A phenylalanine sits among the helices at this site on a bacterial antirestriction protein, with an isoleucine and a proline extending the nonpolar surface and charged side chains close by. The design facing it is a 65-residue helical minibinder. All the structures and outcomes here come from computational prediction, and none has been checked by experiment.

Target sequence: MTNTAIETTINRNLIADQDRLNHVEKLFGIHFPFRLEPVIYDITERMAPTYRGGYWNFYRLNSGGFYMAPEGGQTYQVSCDNYWSGELSADALGIAACLYAYSHLSFGGPEEFARQCARHYHLLREYMCEHSEVEGILGAVD

Starting binder: MTREEFEQLVRDFIEKVPKVREAKTQKEYIEFGEKFMLSLPRENYVAVLFQFGALEVFKLLKLLG

Predicted complex (target, then binder):
């Protein structure tokens, strides 16, 4: 038996509804509702024609990361501008949308917000690498 | 918060920040919307976010500005 696990395992925890605002405000300030959240929804609508809105879960990562994903156990047909297409779970769709949003917003302003988006891209990508749907998510976002 | 109270908060902001009337791009409305929200007491900040949302702030800044 080889022990190759040197790194801390990255876990997620659902953020309770009453804690959501304080959590995202601490991470992103006013830019969460005015910039990040709208971009995540826009990307989701463009990637997944079968997406019909609905409630999203917010997750914190023990690495300090954050992502959000549609609630529910359904899968979505996804088609991306990089010509990848396939099925993703609600959770995987959320991860892909957040990676796209973080990447996009890391190149804009305001500077502190862009820096947080770059940081959160990295943290979410680390989590994705251990995700059971990593191949689908990589297909969508690479 | 009532819709009328929300609209009055936006009017009060525009009176204090008349440059809103010069805004033309969506980016400018996002920036003014963020300044508007940060000018509010916490109670009003929370109410606007949960009851109306960011998109409605942009629309009112355009409409009333």
């Amino acid at each position: 038996m080889t022990n190759t696990a040197i790194e801390t395992t990255i876990n997620r925890n659902l953020i309770a509804d009453q804690d959501r605002l304080n959590h995202v405000e601490k991470l992103f300030g006013i830019h969460f509702p005015f910039r990040l959240e709208p971009v995540i929804y826009d990307i989701t609508e463009r990637m997944a024609p079968t997406y019909r809105g609905g409630y999203w879960n917010f997750y914190r990562l023990n690495s300090g990361g954050f992502y959000m994903a549609p609630e529910g156990g359904q899968t979505y047909q996804v088609s991306c501008d990089n010509y990848w297409s396939g099925e993703l779970s609600a959770d995987a769709l959320g991860i892909a949308a957040c990676l796209y949003a973080y990447s996009h917003l890391s190149f804009g302003g305001p500077e502190e917000f862009a820096r947080q988006c770059a940081r959160h891209y990295h943290l979410l990508r680390e989590y994705m690498c251990e995700h059971s749907e990593v191949e689908g998510i990589l297909g969508a976002v690479d | 918060m009532t819709r009328e109270e929300f609209e009055q908060l936006v009017r009060d902001f525009i009176e204090k920040v008349p440059k809103v009337r010069e805004a033309k791009t969506q980016k400018e409305y996002i920036e003014f919307g963020e300044k508007f929200m940060l000018s509010l007491p916490r109670e009003n900040y929370v109410a606007v976010l949960f009851q109306f949302g960011a998109l409605e702030v942009f629309k009112l800044l355009k409409l009333l500005g």

In the starting model, the binder's E34, M37, A54, V57 and F58 gather around that phenylalanine, target F34. Binder E34 also reaches target H31 and R35, while binder R42 and Y45 meet target E25. The numbers overlap between chains (both have an I30), so watch which one is meant. Each variant is compared with its parent, the best design up to that point.

The Y45G variant is expected to be a much weaker binder than the starting design. In the parent, this helix 4 tyrosine hydrogen bonds to target E25 and rests against both E25 and I30. With glycine there, the prediction finds no reliable placement for the binder. Glycine removes the ring and the hydroxyl together, and it is also a poor helix former, so the loss could involve both the interface and the local fold.

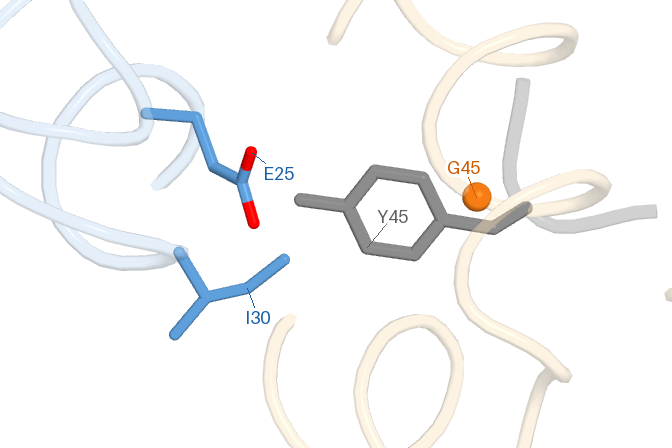
Y45G is shown beside target E25 and I30, with the old side chain in gray, the new one in orange and target residues in blue. Dashes in these pictures mark polar contacts in a single prediction; some don't hold up in repeat predictions, and the text doesn't count them.

K27E comes out ahead in the prediction. The lysine on helix 3 has no consistent contact with the target, whereas the glutamate forms a salt bridge with target R35. The likely benefit is electrostatic, since a positive charge near an arginine becomes a negative charge that can pair with it. This variant becomes the parent.

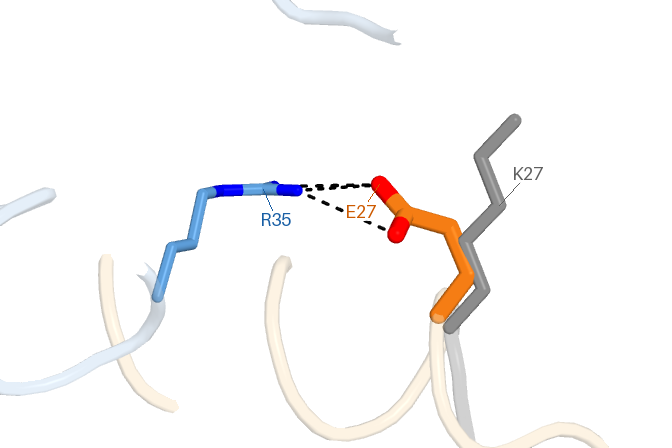
A close-up shows K27E with target R35.

E34Q is expected to hurt badly. Binder E34 lies against target I30, H31 and F34, hydrogen bonds to H31 and forms a salt bridge with R35. Glutamine keeps the hydrogen bond and the packing on I30 and F34, but loses the salt bridge and the packing on H31. Elsewhere, binder L38 leaves target I30 and binder A54 picks up target P33. Because glutamine is almost the same shape as glutamate, the missing charge is the most plausible cause.

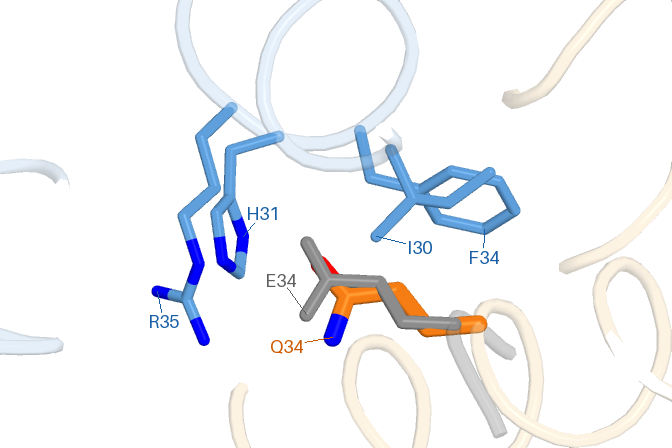
E34Q appears among target I30, H31, F34 and R35.

With F50L, the design is expected to be a stronger binder. Although binder F50 touches target L21 in the starting model, it has no stable target contact in the current parent, and neither does the leucine. The changes appear on helix 5, where A54 gains target P33 and F58 loses target F34. A smaller side chain may let the helices settle differently, but the contacts give no direct explanation. F50L is carried forward with K27E.

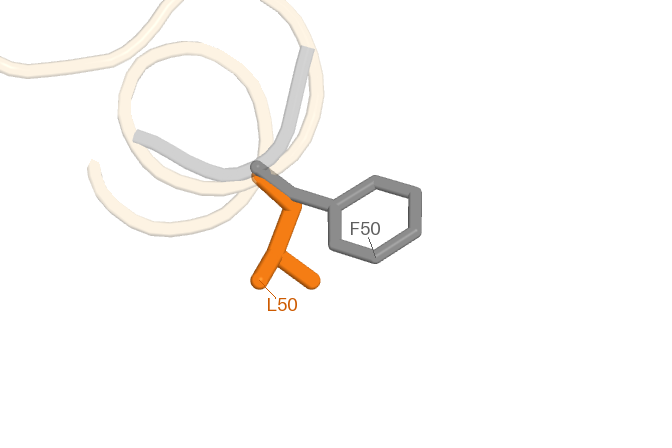
F50L is shown with no target residue near enough to draw.

L55M makes little difference to the prediction. Neither leucine nor methionine at this helix 5 position holds a contact with the target, which fits a neutral exchange between similarly sized nonpolar residues. Binder F58 regains target F34 without any apparent benefit, and the parent keeps L55.

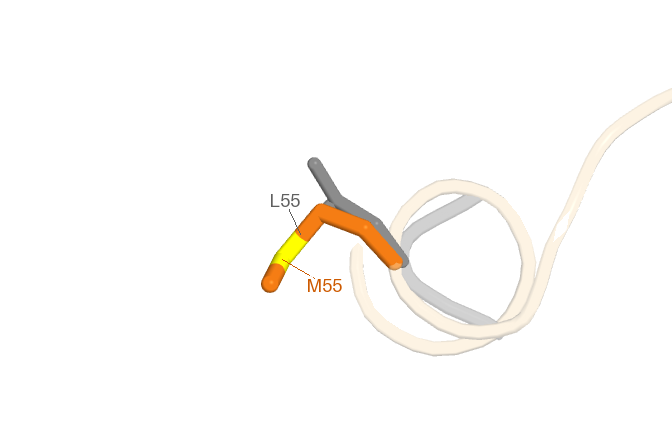
The view of L55M has no target residue within drawing range.

The V57L variant comes out behind. Both side chains pack against target F34 from helix 5, but with leucine, binder A54 loses target P33 while binder F58 gains target F34. The longer side chain may nudge the helix away from a fit that valine allows, so the added nonpolar surface is no advantage here.

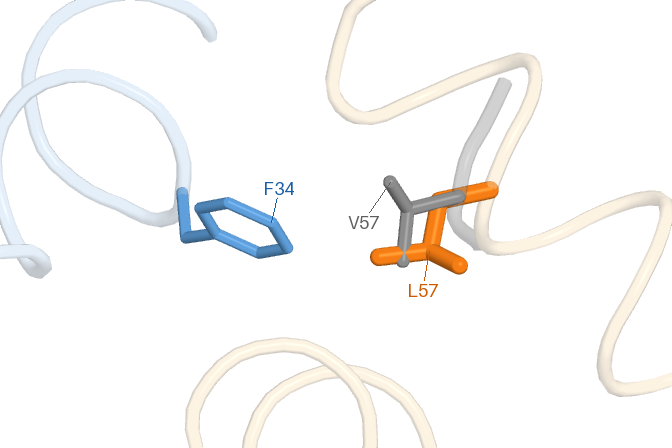
V57L is drawn next to target F34.

Combining L38F and L49E is expected to weaken binding greatly. In the parent, L38 on helix 3 contacts target I30 and L49 on helix 4 contacts target P33. The double mutant has no trustworthy docked arrangement. Putting a carboxylate against a proline ring could be costly, and the phenylalanine could crowd its neighbors, but this variant cannot separate the two effects.

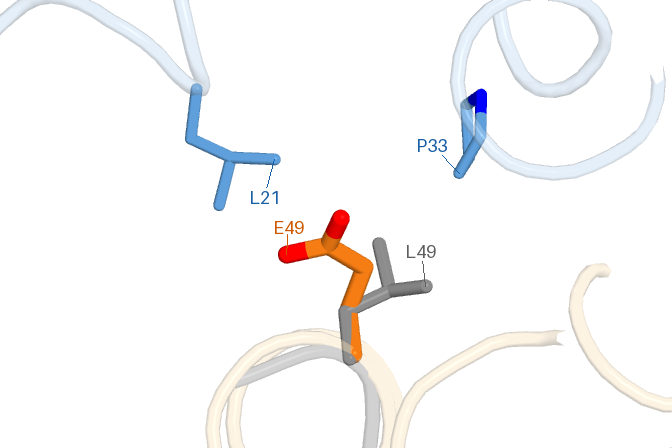
L49E is shown near target L21 and P33, with the variant laid onto the parent's pose.

A54W falls far behind the parent in the prediction. The alanine on helix 5 fits against target P33 and F34, and with tryptophan the model can no longer place the binder with confidence. When a methyl group already reaches the target, the backbone is close to it, and there is probably no room for an indole.

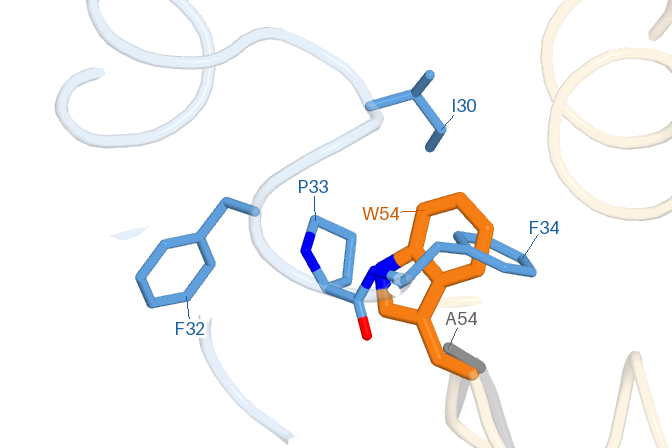
A54W is overlaid on the parent's pose beside target I30, F32, P33 and F34.

L49A is expected to hurt a great deal. The leucine covers target P33, while the alanine contacts target L21 instead. Binder Y45, a turn away on the same helix, also loses its hydrogen bond to target E25, although binder F58 gains target F34. This suggests that the leucine's bulk both covers the proline and helps hold helix 4 in position for its polar contacts.

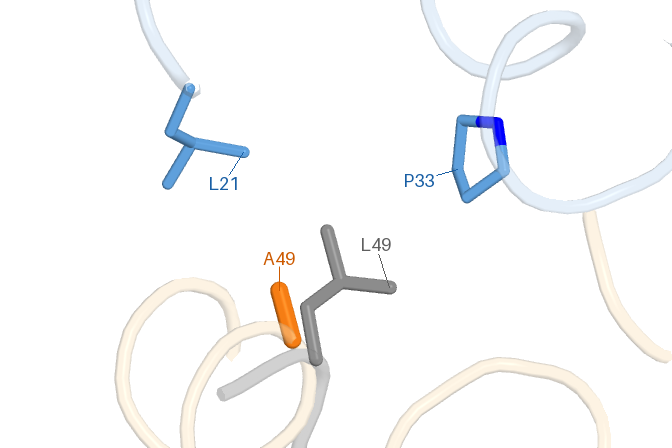
The close-up of L49A includes target L21 and P33.

Together, V20L and A54V are expected to give a weaker binder. Position 20 on binder helix 2 makes no regular target contact with either residue. Valine at 54 keeps the alanine's contacts with target P33 and F34, and binder F58 gains target F34. Crowding at 54 would agree with the tryptophan result, but an effect of V20L on the binder's own packing cannot be excluded.

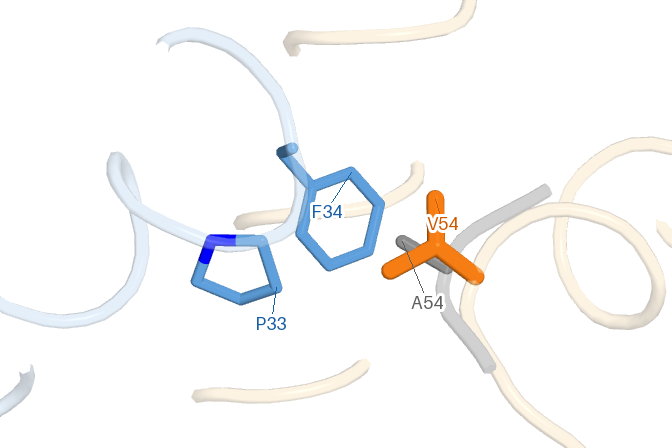
A54V is pictured with target P33 and F34.

The variant carrying G33V and E34W comes out far behind. In the parent, G33 only grazes target F34, while E34 makes its hydrogen bond to target H31 and salt bridge to target R35. No dependable complex emerges after the change. Tryptophan removes the charge and both mutations add bulk to helix 3 close to the target, so either or both could be responsible.

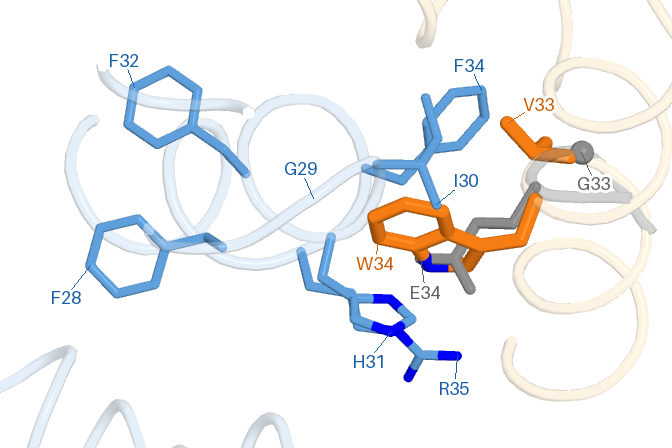
E34W and G33V are laid onto the parent's pose, near target residues including I30, H31, F34 and R35.

M37L is expected to hurt. Methionine and leucine both pack on target I30 and F34 from helix 3, so the list of partners does not explain the difference. One possibility is that the flexible, unbranched methionine fits between those side chains more closely than a branched leucine can.

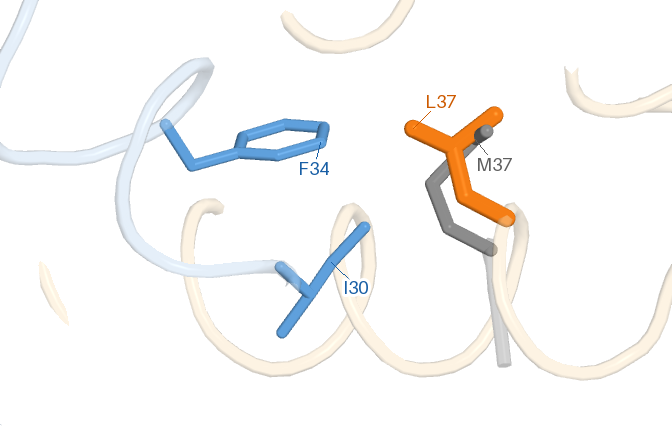
M37L is seen alongside target I30 and F34.

Pairing L38F with R42K puts the design far behind in the prediction. Phenylalanine at 38 still contacts target I30. At 42 on helix 4, the arginine's hydrogen bond to target N22 and salt bridge to target E25 disappear, and lysine finds no lasting partner. Binder Y45 also loses its hydrogen bond to target E25, binder E34 stops packing on target H31, and binder F58 gains target F34.

Lysine keeps the charge but lacks arginine's reach and broad hydrogen-bonding head, which makes R42K a reasonable suspect. Still, neither mutation is tested alone, and L38F is also present in the earlier pair that fares so poorly.

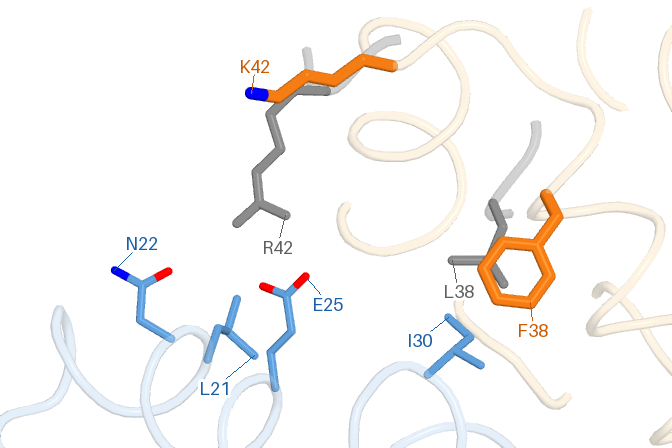
R42K and L38F are shown with target L21, N22, E25 and I30.

The E34M variant is expected to be a far weaker binder. Methionine preserves the packing against target I30, H31 and F34, but makes neither the hydrogen bond to H31 nor the salt bridge to R35. As with glutamine, filling the space appears to be insufficient without the carboxylate.

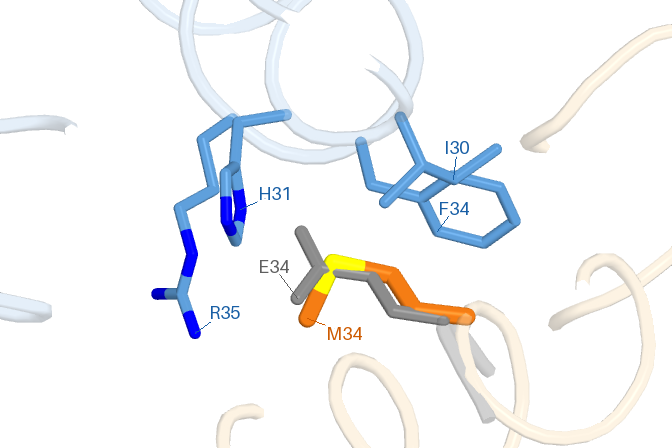
Target I30, H31, F34 and R35 surround E34M in this view.

E31M comes out about level with the parent. This helix 3 glutamate only brushes target R35, and methionine does the same. Being near the arginine does not seem to make an acidic residue valuable unless it actually pairs with it, as binder E27 and E34 do. The mutation is not kept.

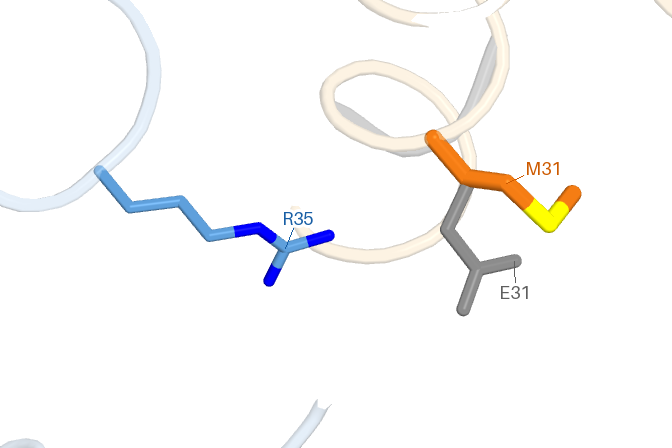
E31M is drawn with target R35.

E34Y is expected to hurt severely. The glutamate's network with target H31 and R35 gives way to a model with no convincing binding position. Tyrosine can hydrogen bond, but it is uncharged and much larger, so it probably can neither pair with the arginine in the same way nor fit beside target I30 and F34.

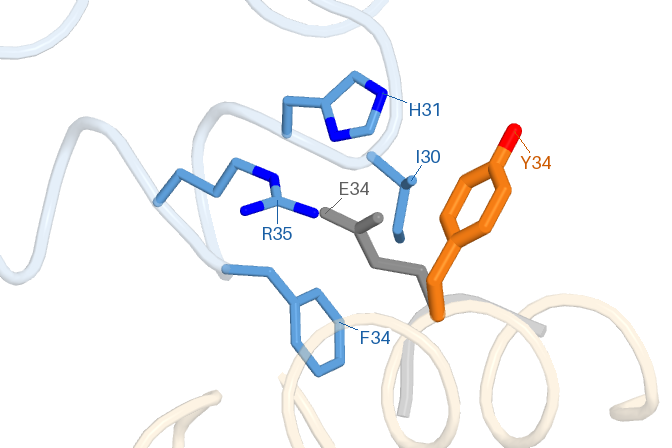
This close-up places E34Y beside target I30, H31, F34 and R35.

E34D also lands far behind in the prediction. Aspartate keeps the negative charge, yet the binder is no longer docked with any certainty. Being a methylene shorter, it presumably cannot reach target H31 and R35 while lying along target I30 and F34. Read alongside the other mutations at this position, this points to a need for both glutamate's charge and its length.

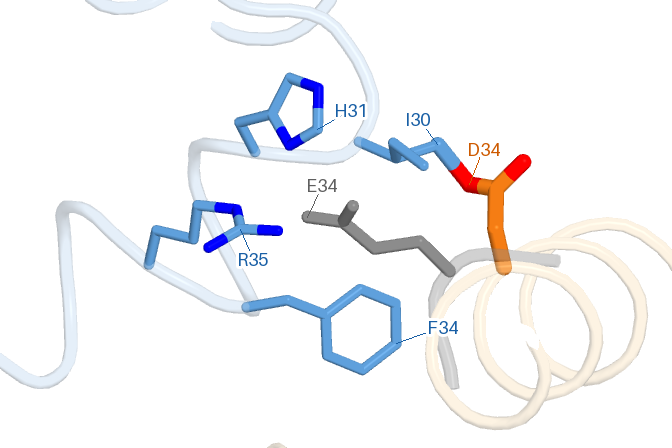
E34D is displayed with target I30, H31, F34 and R35.

T25S leaves the expected binding essentially unchanged. The position lies in a binder loop, and neither residue keeps a contact with the target. Serine retains the hydroxyl and drops only a methyl group, so a neutral result is unsurprising. The parent retains T25.

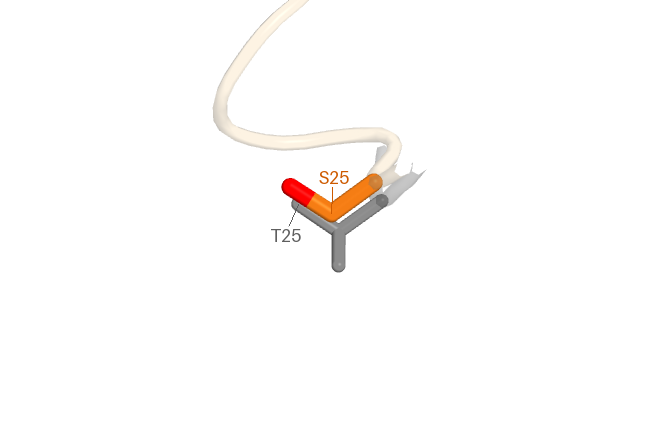
T25S appears without target residues, as none is close enough to draw.

V17N and F58L together are expected to help. Position 17 is in a binder loop and has no consistent target contact before or after. On helix 5, F58 has no stable contact in the parent, whereas leucine packs against target F34. Leucine may fit that ring better, but several earlier variants restore a contact from position 58 without coming out ahead, and V17N could act through the binder's own structure. The gain belongs to the pair, and both are carried forward.

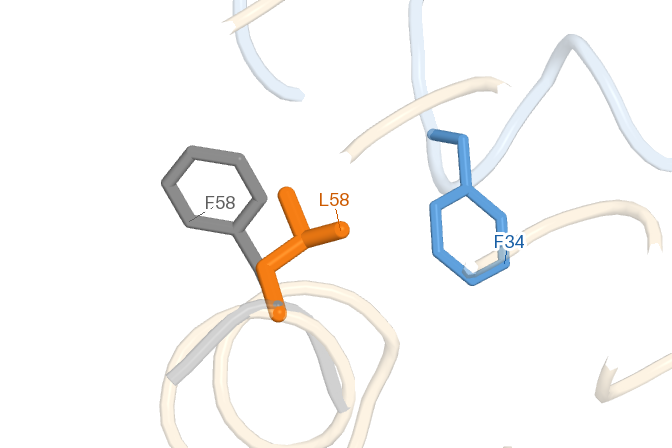
F58L is shown beside target F34.

The best design of the series therefore carries V17N, K27E, F50L and F58L. It is expected to be a much stronger binder than the starting design, and its interface is predicted with confidence.

Final binder: MTREEFEQLVRDFIEKNPKVREAKTQEEYIEFGEKFMLSLPRENYVAVLLQFGALEVLKLLKLLG

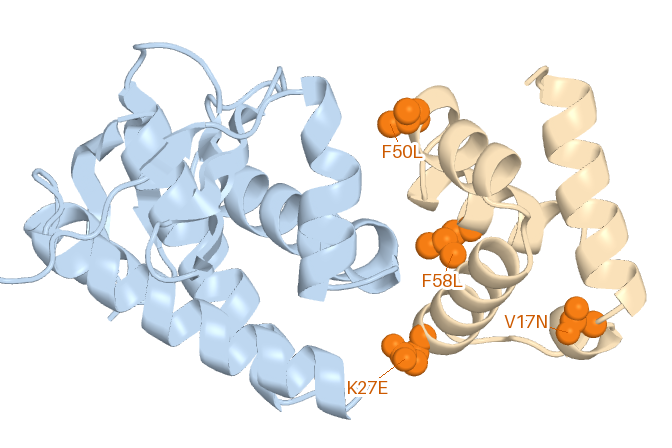
The whole final complex is shown with the target in pale blue, the binder in pale orange and the side chains that differ from the start as orange spheres.

For this target, the predictions favor a closely fitted nonpolar center with specific charged partners on either side. Binder position 34 needs glutamate, whose length and charge appear to let it lie along target I30, H31 and F34 while pairing with R35. Another glutamate at binder position 27 is favored for the same arginine, which binder I30 also packs against. On the other side, the models favor keeping Y45 against target E25 and I30, and R42 against target N22 and E25, though the evidence for R42 comes from a double mutant.

In the center, the preferred binder residues are methionine at 37 for target I30 and F34, leucine at 49 for target L21 and P33, a small alanine at 54 for target P33 and F34, and valine at 57 for target F34. Binder leucines at 38 and 58 complete that surface in the best model, and leucine is preferred to phenylalanine at 50 despite making no steady contact. The predictions argue against neutralizing or shortening binder E34, stripping the side chains from Y45 or L49, adding bulk at 54, or assuming that leucine can stand in for the methionine at 37 or the valine at 57.